A tyrosine on one strand of the target, a PqqD family protein, marked the place where two parts of the binder met. The binder, a 63-residue minibinder, laid its own strand beside the tyrosine and brought a helix against it. None of these binders was made or tested, and all structures and binding effects are computed predictions.

Target sequence: MLAMKIEISDEVLFQEVSGETVLLDLASEQYFGLDAVGTRVWQLLGAGASAEAVVETLLEEYEVEREQLAADIDELLGRLAEAGLIRIVDEAGD

Starting binder: SNIQFYEYNLKNKDFPEDSPISPEFMEKLRESLRKYLEAGLSKEELKEAFKKIVEKIEKELSQ

Backbone model:
Amino acid sequence: MLAMKIEISDEVLFQEVSGETVLLDLASEQYFGLDAVGTRVWQLLGAGASAEAVVETLLEEYEVEREQLAADIDELLGRLAEAGLIRIVDEAGD
Amino acid sequence: SNIQFYEYNLKNKDFPEDSPISPEFMEKLRESLRKYLEAGLSKEELKEAFKKIVEKIEKELSQ
């Protein structure tokens, strides 16, 4: 199957603070923070990037090996989904 | 993992020391936003208010 799509919850408020991000999920009323790299990931997801596009973009911006970055991104996306901040959707699914 | 994602609850005080987002920052943010949520603002109004609240808290803590 084709690349997975990522949807950011429309119940989440967010704002950058000195290159990091604060998030508030209105649905759960829980608060979160992302470091500088996580902030970049969040920005790319908000612009509609797929997980693959996020990895490709960050490889151009950081000195890191692809395998390590892909693992870090996969872990982050899993944590964001578990917290209810994103939803990971198959190309064919709703 | 070299990407930090922090979960904050009402009792979470374990933000890293070098993060600009401190427990004090998050507590002030929570307090300010709760008033607006209770006032029944729309999501769009809350988005606008969120930016202003964050900026205000940044100024308060930098003084």
């Amino acid at each position: 199957m084709l690349a997975m799509k990522i949807e950011i919850s429309d119940e989440v408020l967010f704002q950058e603070v000195s290159g990091e991000t604060v998030l508030l999920d209105l649905a759960s009323e829980q608060y979160f923070g992302l470091d500088a790299v996580g902030t970049r990931v969040w920005q790319l997801l908000g612009a509609g990037a797929s997980a693959e596009a996020v990895v490709e973009t960050l490889l151009e911006e950081y000195e890191v090996e692809r395998e390590q970055l892909a693992a870090d991104i996969d872990e982050l996306l899993g944590r964001l989904a578990e917290a209810g901040l994103i939803r990971i959707v198959d190309e064919a699914g709703d | 993992s070299n990407i930090q994602f922090y979960e904050y609850n009402l009792k979470n005080k374990d933000f890293p020391e070098d993060s600009p987002i401190s427990p004090e920052f998050m507590e002030k943010l929570r307090e300010s936003l709760r008033k607006y949520l209770e006032a029944g603002l729309s999501k769009e109004e809350l988005k606008e208010a969120f930016k202003k609240i964050v900026e205000k808290i940044e100024k308060e803590l930098s003084q």

At the start, the binder's strand paired with the target's backbone at Tyr31 and Gly33, while its Ile3 and Phe5 reached toward the target's helices. The binder's own helices covered the strands around target Leu13, Val17 and Val22. Each candidate was made from the best design so far, called the parent, and compared with it.

The first candidate, Y6N, moved predicted binding in neither direction. Binder Tyr6 sat in the strand and formed a backbone-to-backbone hydrogen bond with target Gly33, and Asn6 did the same. Such a bond uses no side-chain atoms, which probably let a small amide stand in for the ring. The parent stayed.

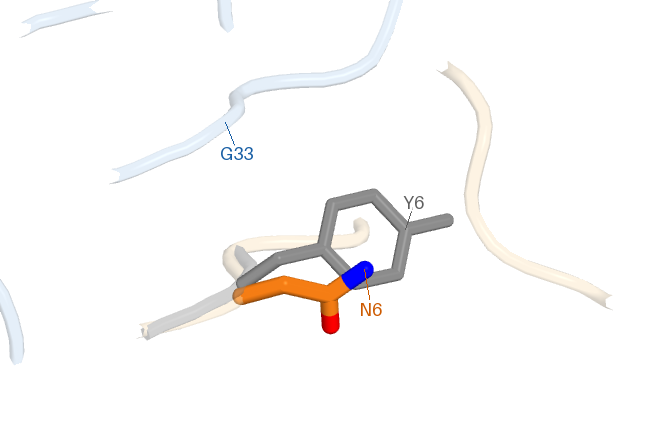
Y6N beside target Gly33, with the old side chain in gray, the new one in orange and the target in blue. Dashes in these pictures mark polar contacts in a single prediction; the discussion ignores those that don't recur across predictions.

The V54I candidate was compared with the parent, and its predicted binding was equivalent. Val54, in the binder's second helix, rested against target Gln15. Isoleucine, one carbon larger, kept that contact and also reached target Val22. The extra reach brought no evident benefit, and valine was retained.

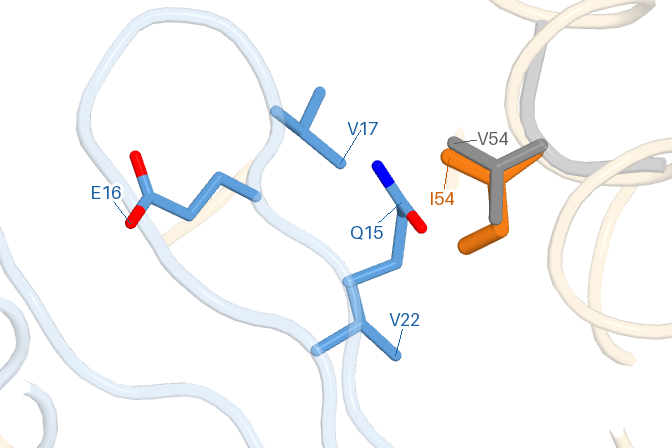
V54I with target Gln15, Glu16, Val17 and Val22.

In the P20N candidate, the binder's predicted hold on the target was stronger. Pro20, in the loop before the binder's first helix, had only grazed target Glu20. Asn20 lay against target Ser18 and hydrogen-bonded to Glu20 through its backbone. Proline has no backbone NH to donate, so supplying one near an acidic side chain plausibly accounted for the gain. Elsewhere, binder Asn2 gained a hydrogen bond to target Asp72, and binder Val54 met target Val22. This candidate became the parent.

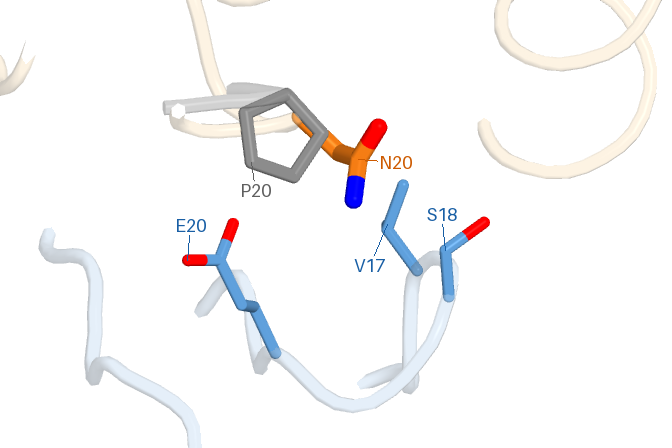
P20N with target Val17, Ser18 and Glu20.

As for E7Y, predicted binding was unaffected. Glu7, in the binder's strand, had hydrogen-bonded to target Gln30 and leaned on Phe32, and tyrosine kept only the Phe32 contact. The bonds from binder Asn2 to target Asp72 and from the binder's Phe5 backbone to target Arg79 also disappeared. The contacts did not explain why these losses cost so little. The edit was not kept.

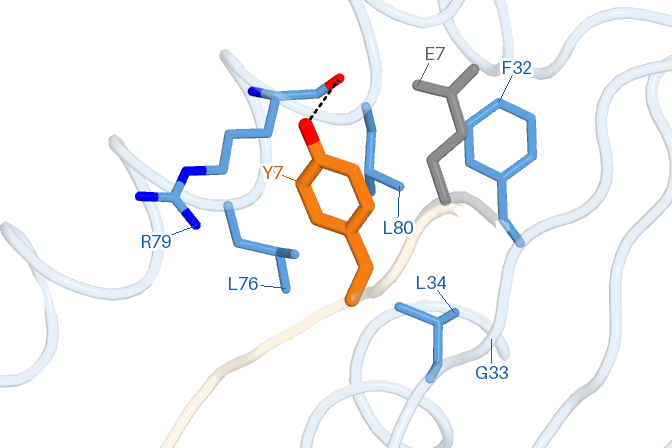
E7Y, with the old binder laid onto the new pose, among target Phe32, Gly33, Leu34, Leu76, Arg79 and Leu80.

With Q4H, predicted binding went neither up nor down. Binder Gln4, just ahead of the strand, lay against target Asp35 and bonded to it through the backbone, including a backbone-to-backbone link. Histidine preserved all of this and added a side-chain hydrogen bond to Asp35. An exposed bond must compete with water, which may be why it added little. Gln4 remained.

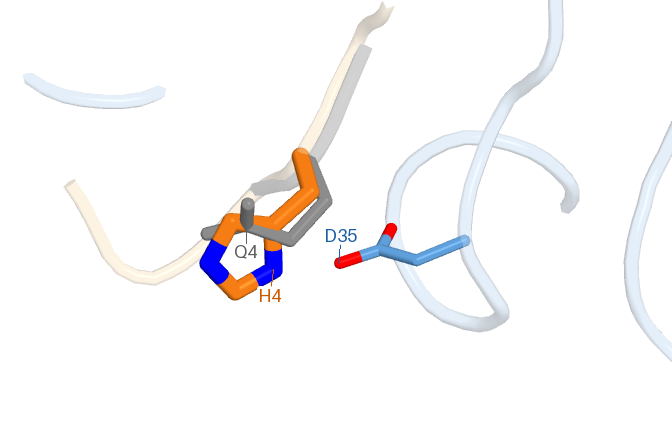
Q4H beside target Asp35.

Set against the parent, F5W was predicted to bind about equally well. Phe5, in the binder's strand, occupied a largely hydrophobic pocket of target Phe32, Leu34, Leu76, Arg79, Leu80, Ala83 and Leu85, with a backbone bond to Arg79. Tryptophan kept only the packing against Phe32, Arg79 and Leu80. Binder Asn2 also lost its bond to target Asp72, and binder Gln4 lost its packing and backbone pairing with target Asp35. The larger ring seemed to sit less fully in the pocket, though the contacts left the even result unexplained. Phenylalanine stayed.

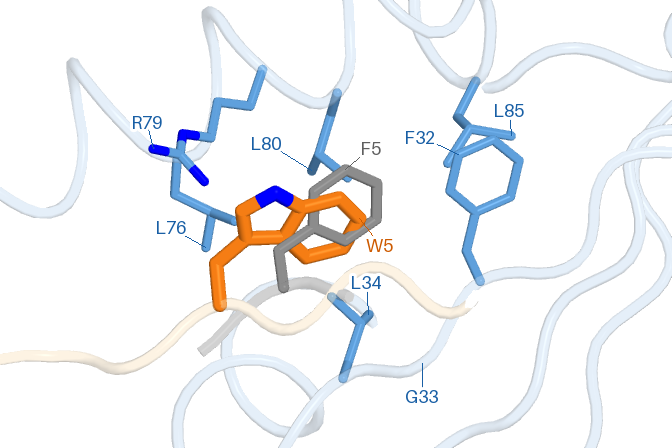
F5W with target Phe32, Gly33, Leu34, Leu76, Arg79, Leu80 and Leu85.

In the E55G candidate, the modelled hold on the target was unchanged. Glu55, in the binder's second helix, only brushed target Gln15, and glycine made no lasting contact. The side chain apparently contributed little to the interface. Glycine also tends to destabilize helices, but no penalty showed here. The parent was kept.

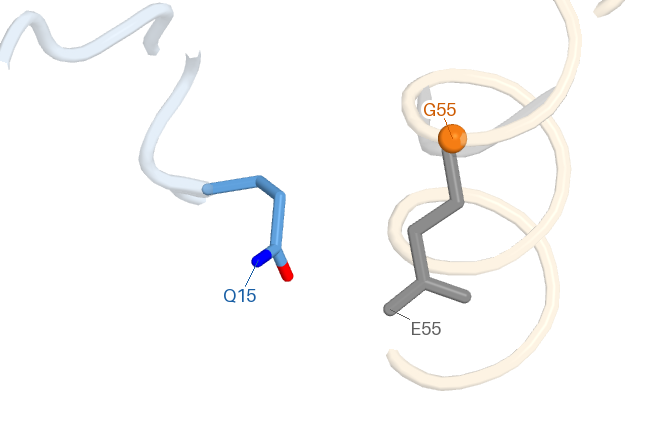
E55G near target Gln15.

With Y6T, predicted binding improved. Threonine kept the backbone bond to target Gly33 while giving up the tyrosine's packing against it, and binder Tyr8 now touched Gly33. Binder Ile21 lost contact with target Glu20 and Thr21, and binder Met26 with target Val22. Threonine generally suits strands, but these contacts offered no clear cause for the gain. The candidate became the parent, carrying P20N+Y6T.

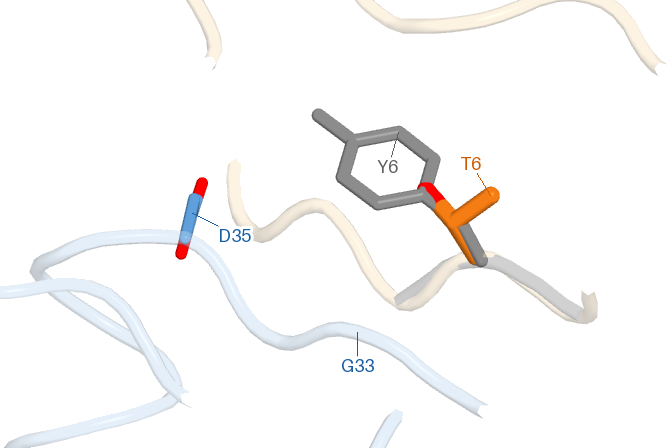
Y6T with target Gly33 and Asp35.

For I21L, the direction of predicted binding was sharply downward. Ile21, in the binder's loop, rested on target Val22, and leucine touched both Val22 and Val17. Binder Glu7 gained a bond to target Gln30 and binder Asn20 settled against target Glu20, while binder Val54 came away from Val22. Leucine matches isoleucine in size but branches one carbon farther out, so the large loss probably reflected shape, perhaps by disturbing how loop and helix fitted around Val22. Ile21 was retained.

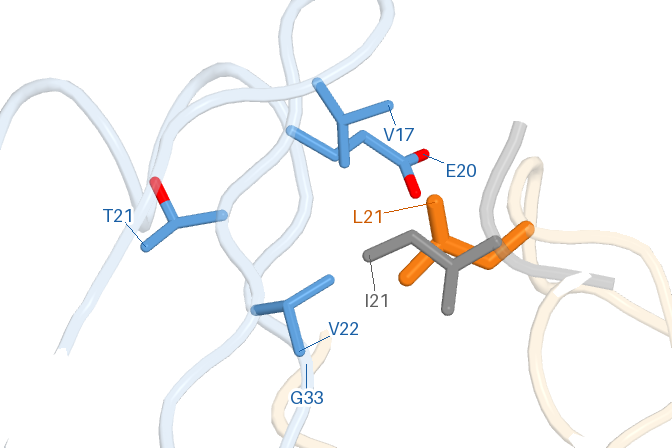
I21L with target Val17, Glu20, Thr21, Val22 and Gly33.

E7Y was then tried on the parent carrying Thr6, and its predicted binding was judged worse. Where binder Glu7 had leaned on target Phe32, tyrosine only skimmed Gly33 and Arg79, and the binder shifted on the target. Binder Ile21 regained target Glu20 and Thr21, but binder Asn2 lost its bond to target Asp72, and binder Ile3 left Asp72 and Leu76. Since the same edit had been neutral earlier, its cost appeared to depend on the neighboring residue at position 6. Glu7 stayed.

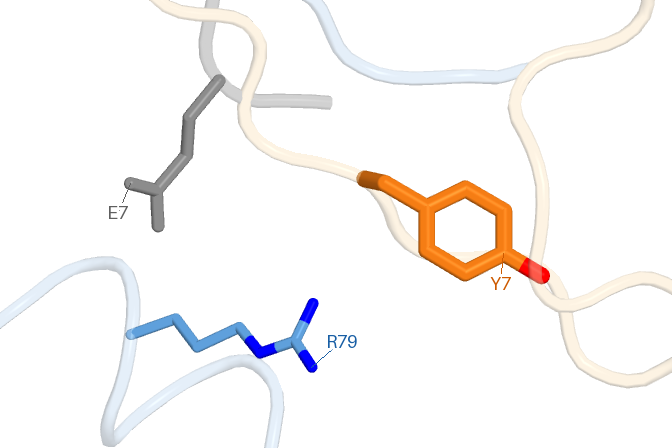
E7Y, with the old binder laid onto the new pose, near target Arg79.

In the N20P candidate, the binder's predicted hold was weaker. Restoring proline removed the Ser18 contact and the backbone bond to Glu20 on the target, and the residue lay instead against target Gly33, Leu34 and Asp35. Binder Ser19 also lost its bond to Glu20, and binder Tyr8 and Val54 left target Gly33 and Val22, respectively. New contacts from binder Leu10 to target Tyr31, and from binder Met26 and Leu29 to Val22, did not compensate. The reversal supported the inference that this loop benefited from a backbone NH, and Asn20 was kept.

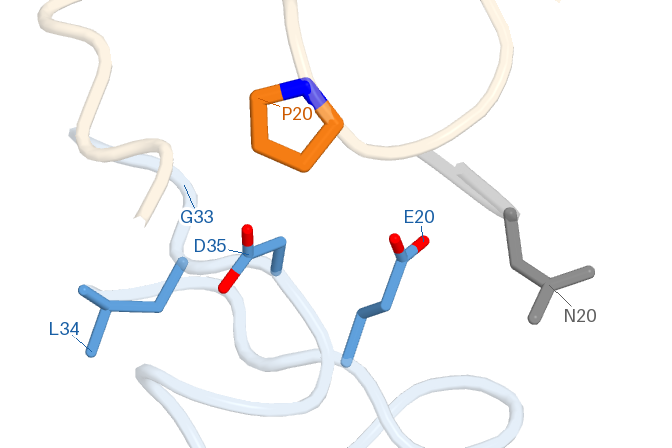
N20P, with the old binder laid onto the new pose, among target Glu20, Gly33, Leu34 and Asp35.

With Q4L, predicted binding suffered. Like glutamine, binder Leu4 lay against target Asp35 and offered it a backbone bond, but the backbone-to-backbone link was gone. Binder Asn2 lost target Asp72 and binder Phe5 lost target Ala83, against gains at target Gln30, Ser18 and Glu20. Because glutamine and histidine had performed alike, the likeliest reading was that a polar side chain suited the charged aspartate better than a hydrocarbon did. The parent stayed.

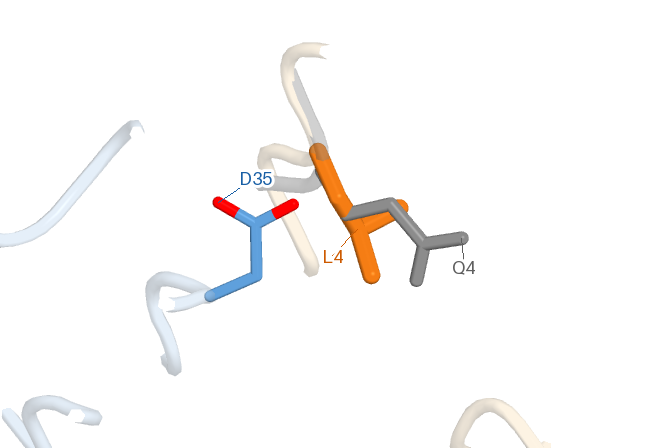
Q4L beside target Asp35.

F25I sent predicted binding steeply downward. Phe25, in the binder's first helix, had reached target Val17, whereas the shorter isoleucine made no sustained contact with the target. Binder Glu7 gained the bond to target Gln30, but binder Val54 came off target Val22, as it had with I21L. The ring probably both covered Val17 and supported the packing around it, so hydrophobicity without the same reach was a poor substitute. Phe25 remained.

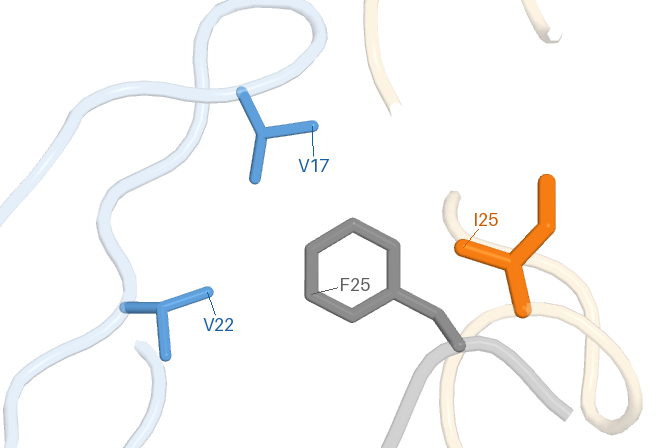
F25I with target Val17 and Val22.

The T6F candidate was compared with the parent, and its computed binding was equivalent. Phenylalanine kept the backbone bond to target Gly33 and packed against it, displacing binder Tyr8 from Gly33 and Phe32. Binder Ile21 and Met26 recovered the contacts they had made in the presence of Tyr6. With a large ring matching threonine, the earlier gain could not be put down simply to smaller size or branching. Thr6 stayed.

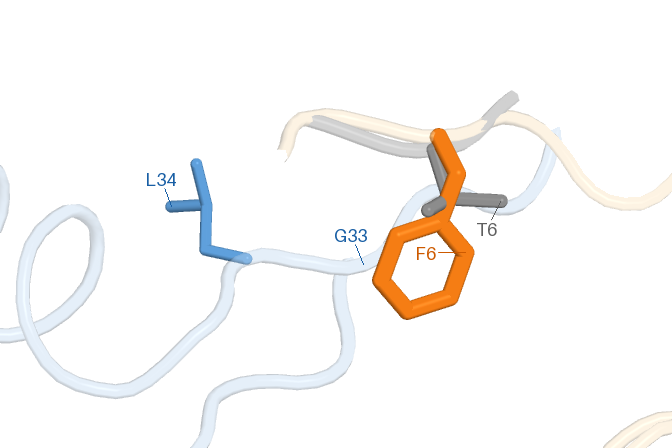
T6F with target Gly33 and Leu34.

In the N20Q candidate, the predicted hold was unchanged. Binder Gln20 preserved the contact with target Ser18 and the backbone bond to target Glu20, and its longer side chain also lay against Glu20. Binder Phe25 additionally touched target Val22. Both amides supplied the NH that proline lacked, which suggested that the backbone mattered more than side-chain length. Asparagine was retained.

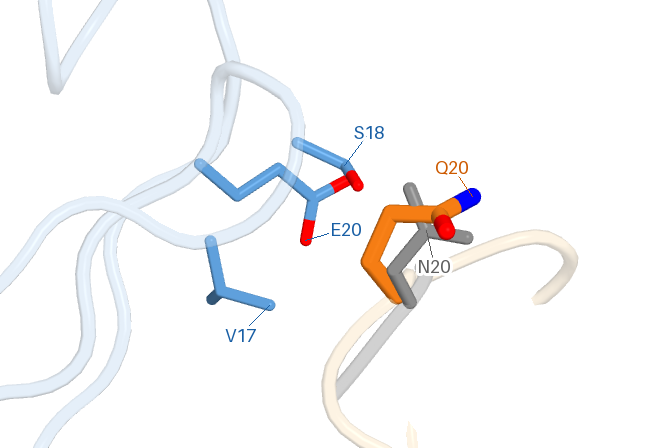
N20Q with target Val17, Ser18 and Glu20.

As for R30E, predicted binding was unaffected. Arg30, in the binder's first helix, rested on target Tyr31, and glutamate did likewise, while binder Met26 gained contact with target Val22. Tolerance of a charge reversal suggested that the tyrosine was served mainly by the carbon portion of either side chain. The edit was not carried forward.

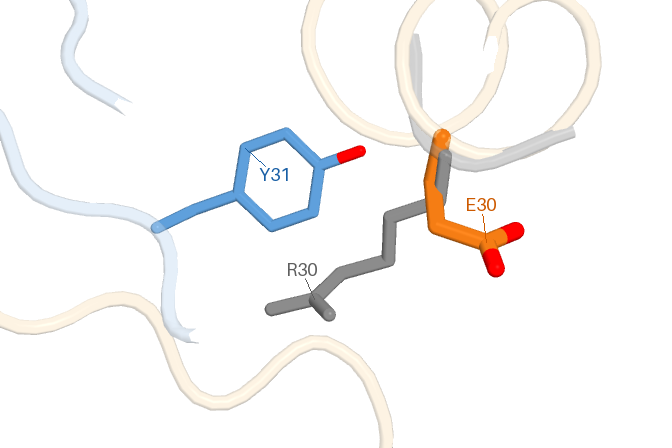
R30E beside target Tyr31.

T6V moved predicted binding neither way. Valine has nearly the shape of threonine, with a methyl replacing the hydroxyl, and it kept the backbone bond from the binder's strand to target Gly33. The hydroxyl therefore seemed dispensable, and the parent stayed.

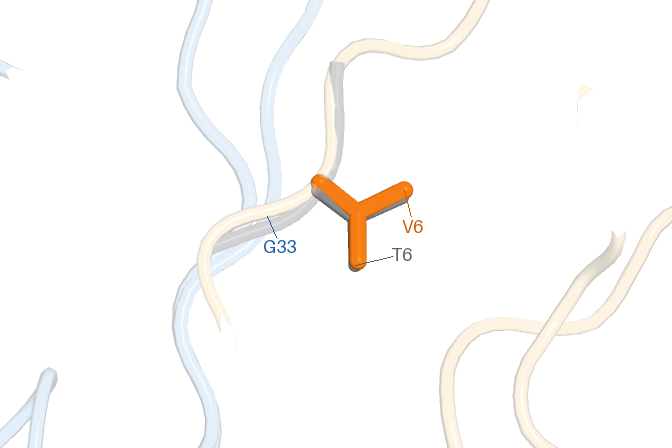
T6V beside target Gly33.

The best design overall carried P20N+Y6T. It was predicted to bind far better than the starting binder, and its interface was modelled with confidence.

Final binder: SNIQFTEYNLKNKDFPEDSNISPEFMEKLRESLRKYLEAGLSKEELKEAFKKIVEKIEKELSQ

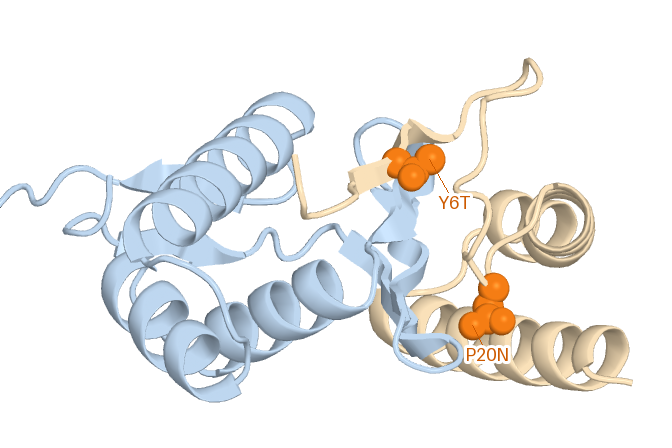
The whole final complex, with the target in pale blue, the binder in pale orange and the side chains that differ from the start as orange spheres.

Taken together, the predictions favored a binder strand paired with the target's backbone at Tyr31, Gly33 and Asp35. Binder position 4 did best with a polar residue, glutamine or histidine, beside Asp35. Position 5 put an aromatic ring in the pocket by target Phe32 and Leu80, where tryptophan offered nothing over phenylalanine. Position 6 accepted threonine, valine or phenylalanine about equally, and threonine outperformed tyrosine for reasons that remained unclear.

The sharpest predicted preferences lay at target Val17 and Val22, which called for closely fitting hydrophobic side chains: phenylalanine at binder position 25 and isoleucine at 21. Next to them, position 20 favored asparagine or glutamine, with a backbone NH available to target Glu20. Binder Ile3, Tyr8 and Phe50 also made broad hydrophobic contacts, and binder Lys43 formed a salt bridge with target Glu11, but none was varied, so their importance was untested. Binder positions 30, 54 and 55 tolerated the edits tried. The predictions argued most strongly against leucine at binder position 21 and isoleucine at 25, and also against proline at 20, leucine at 4, and tyrosine at 7 alongside Thr6.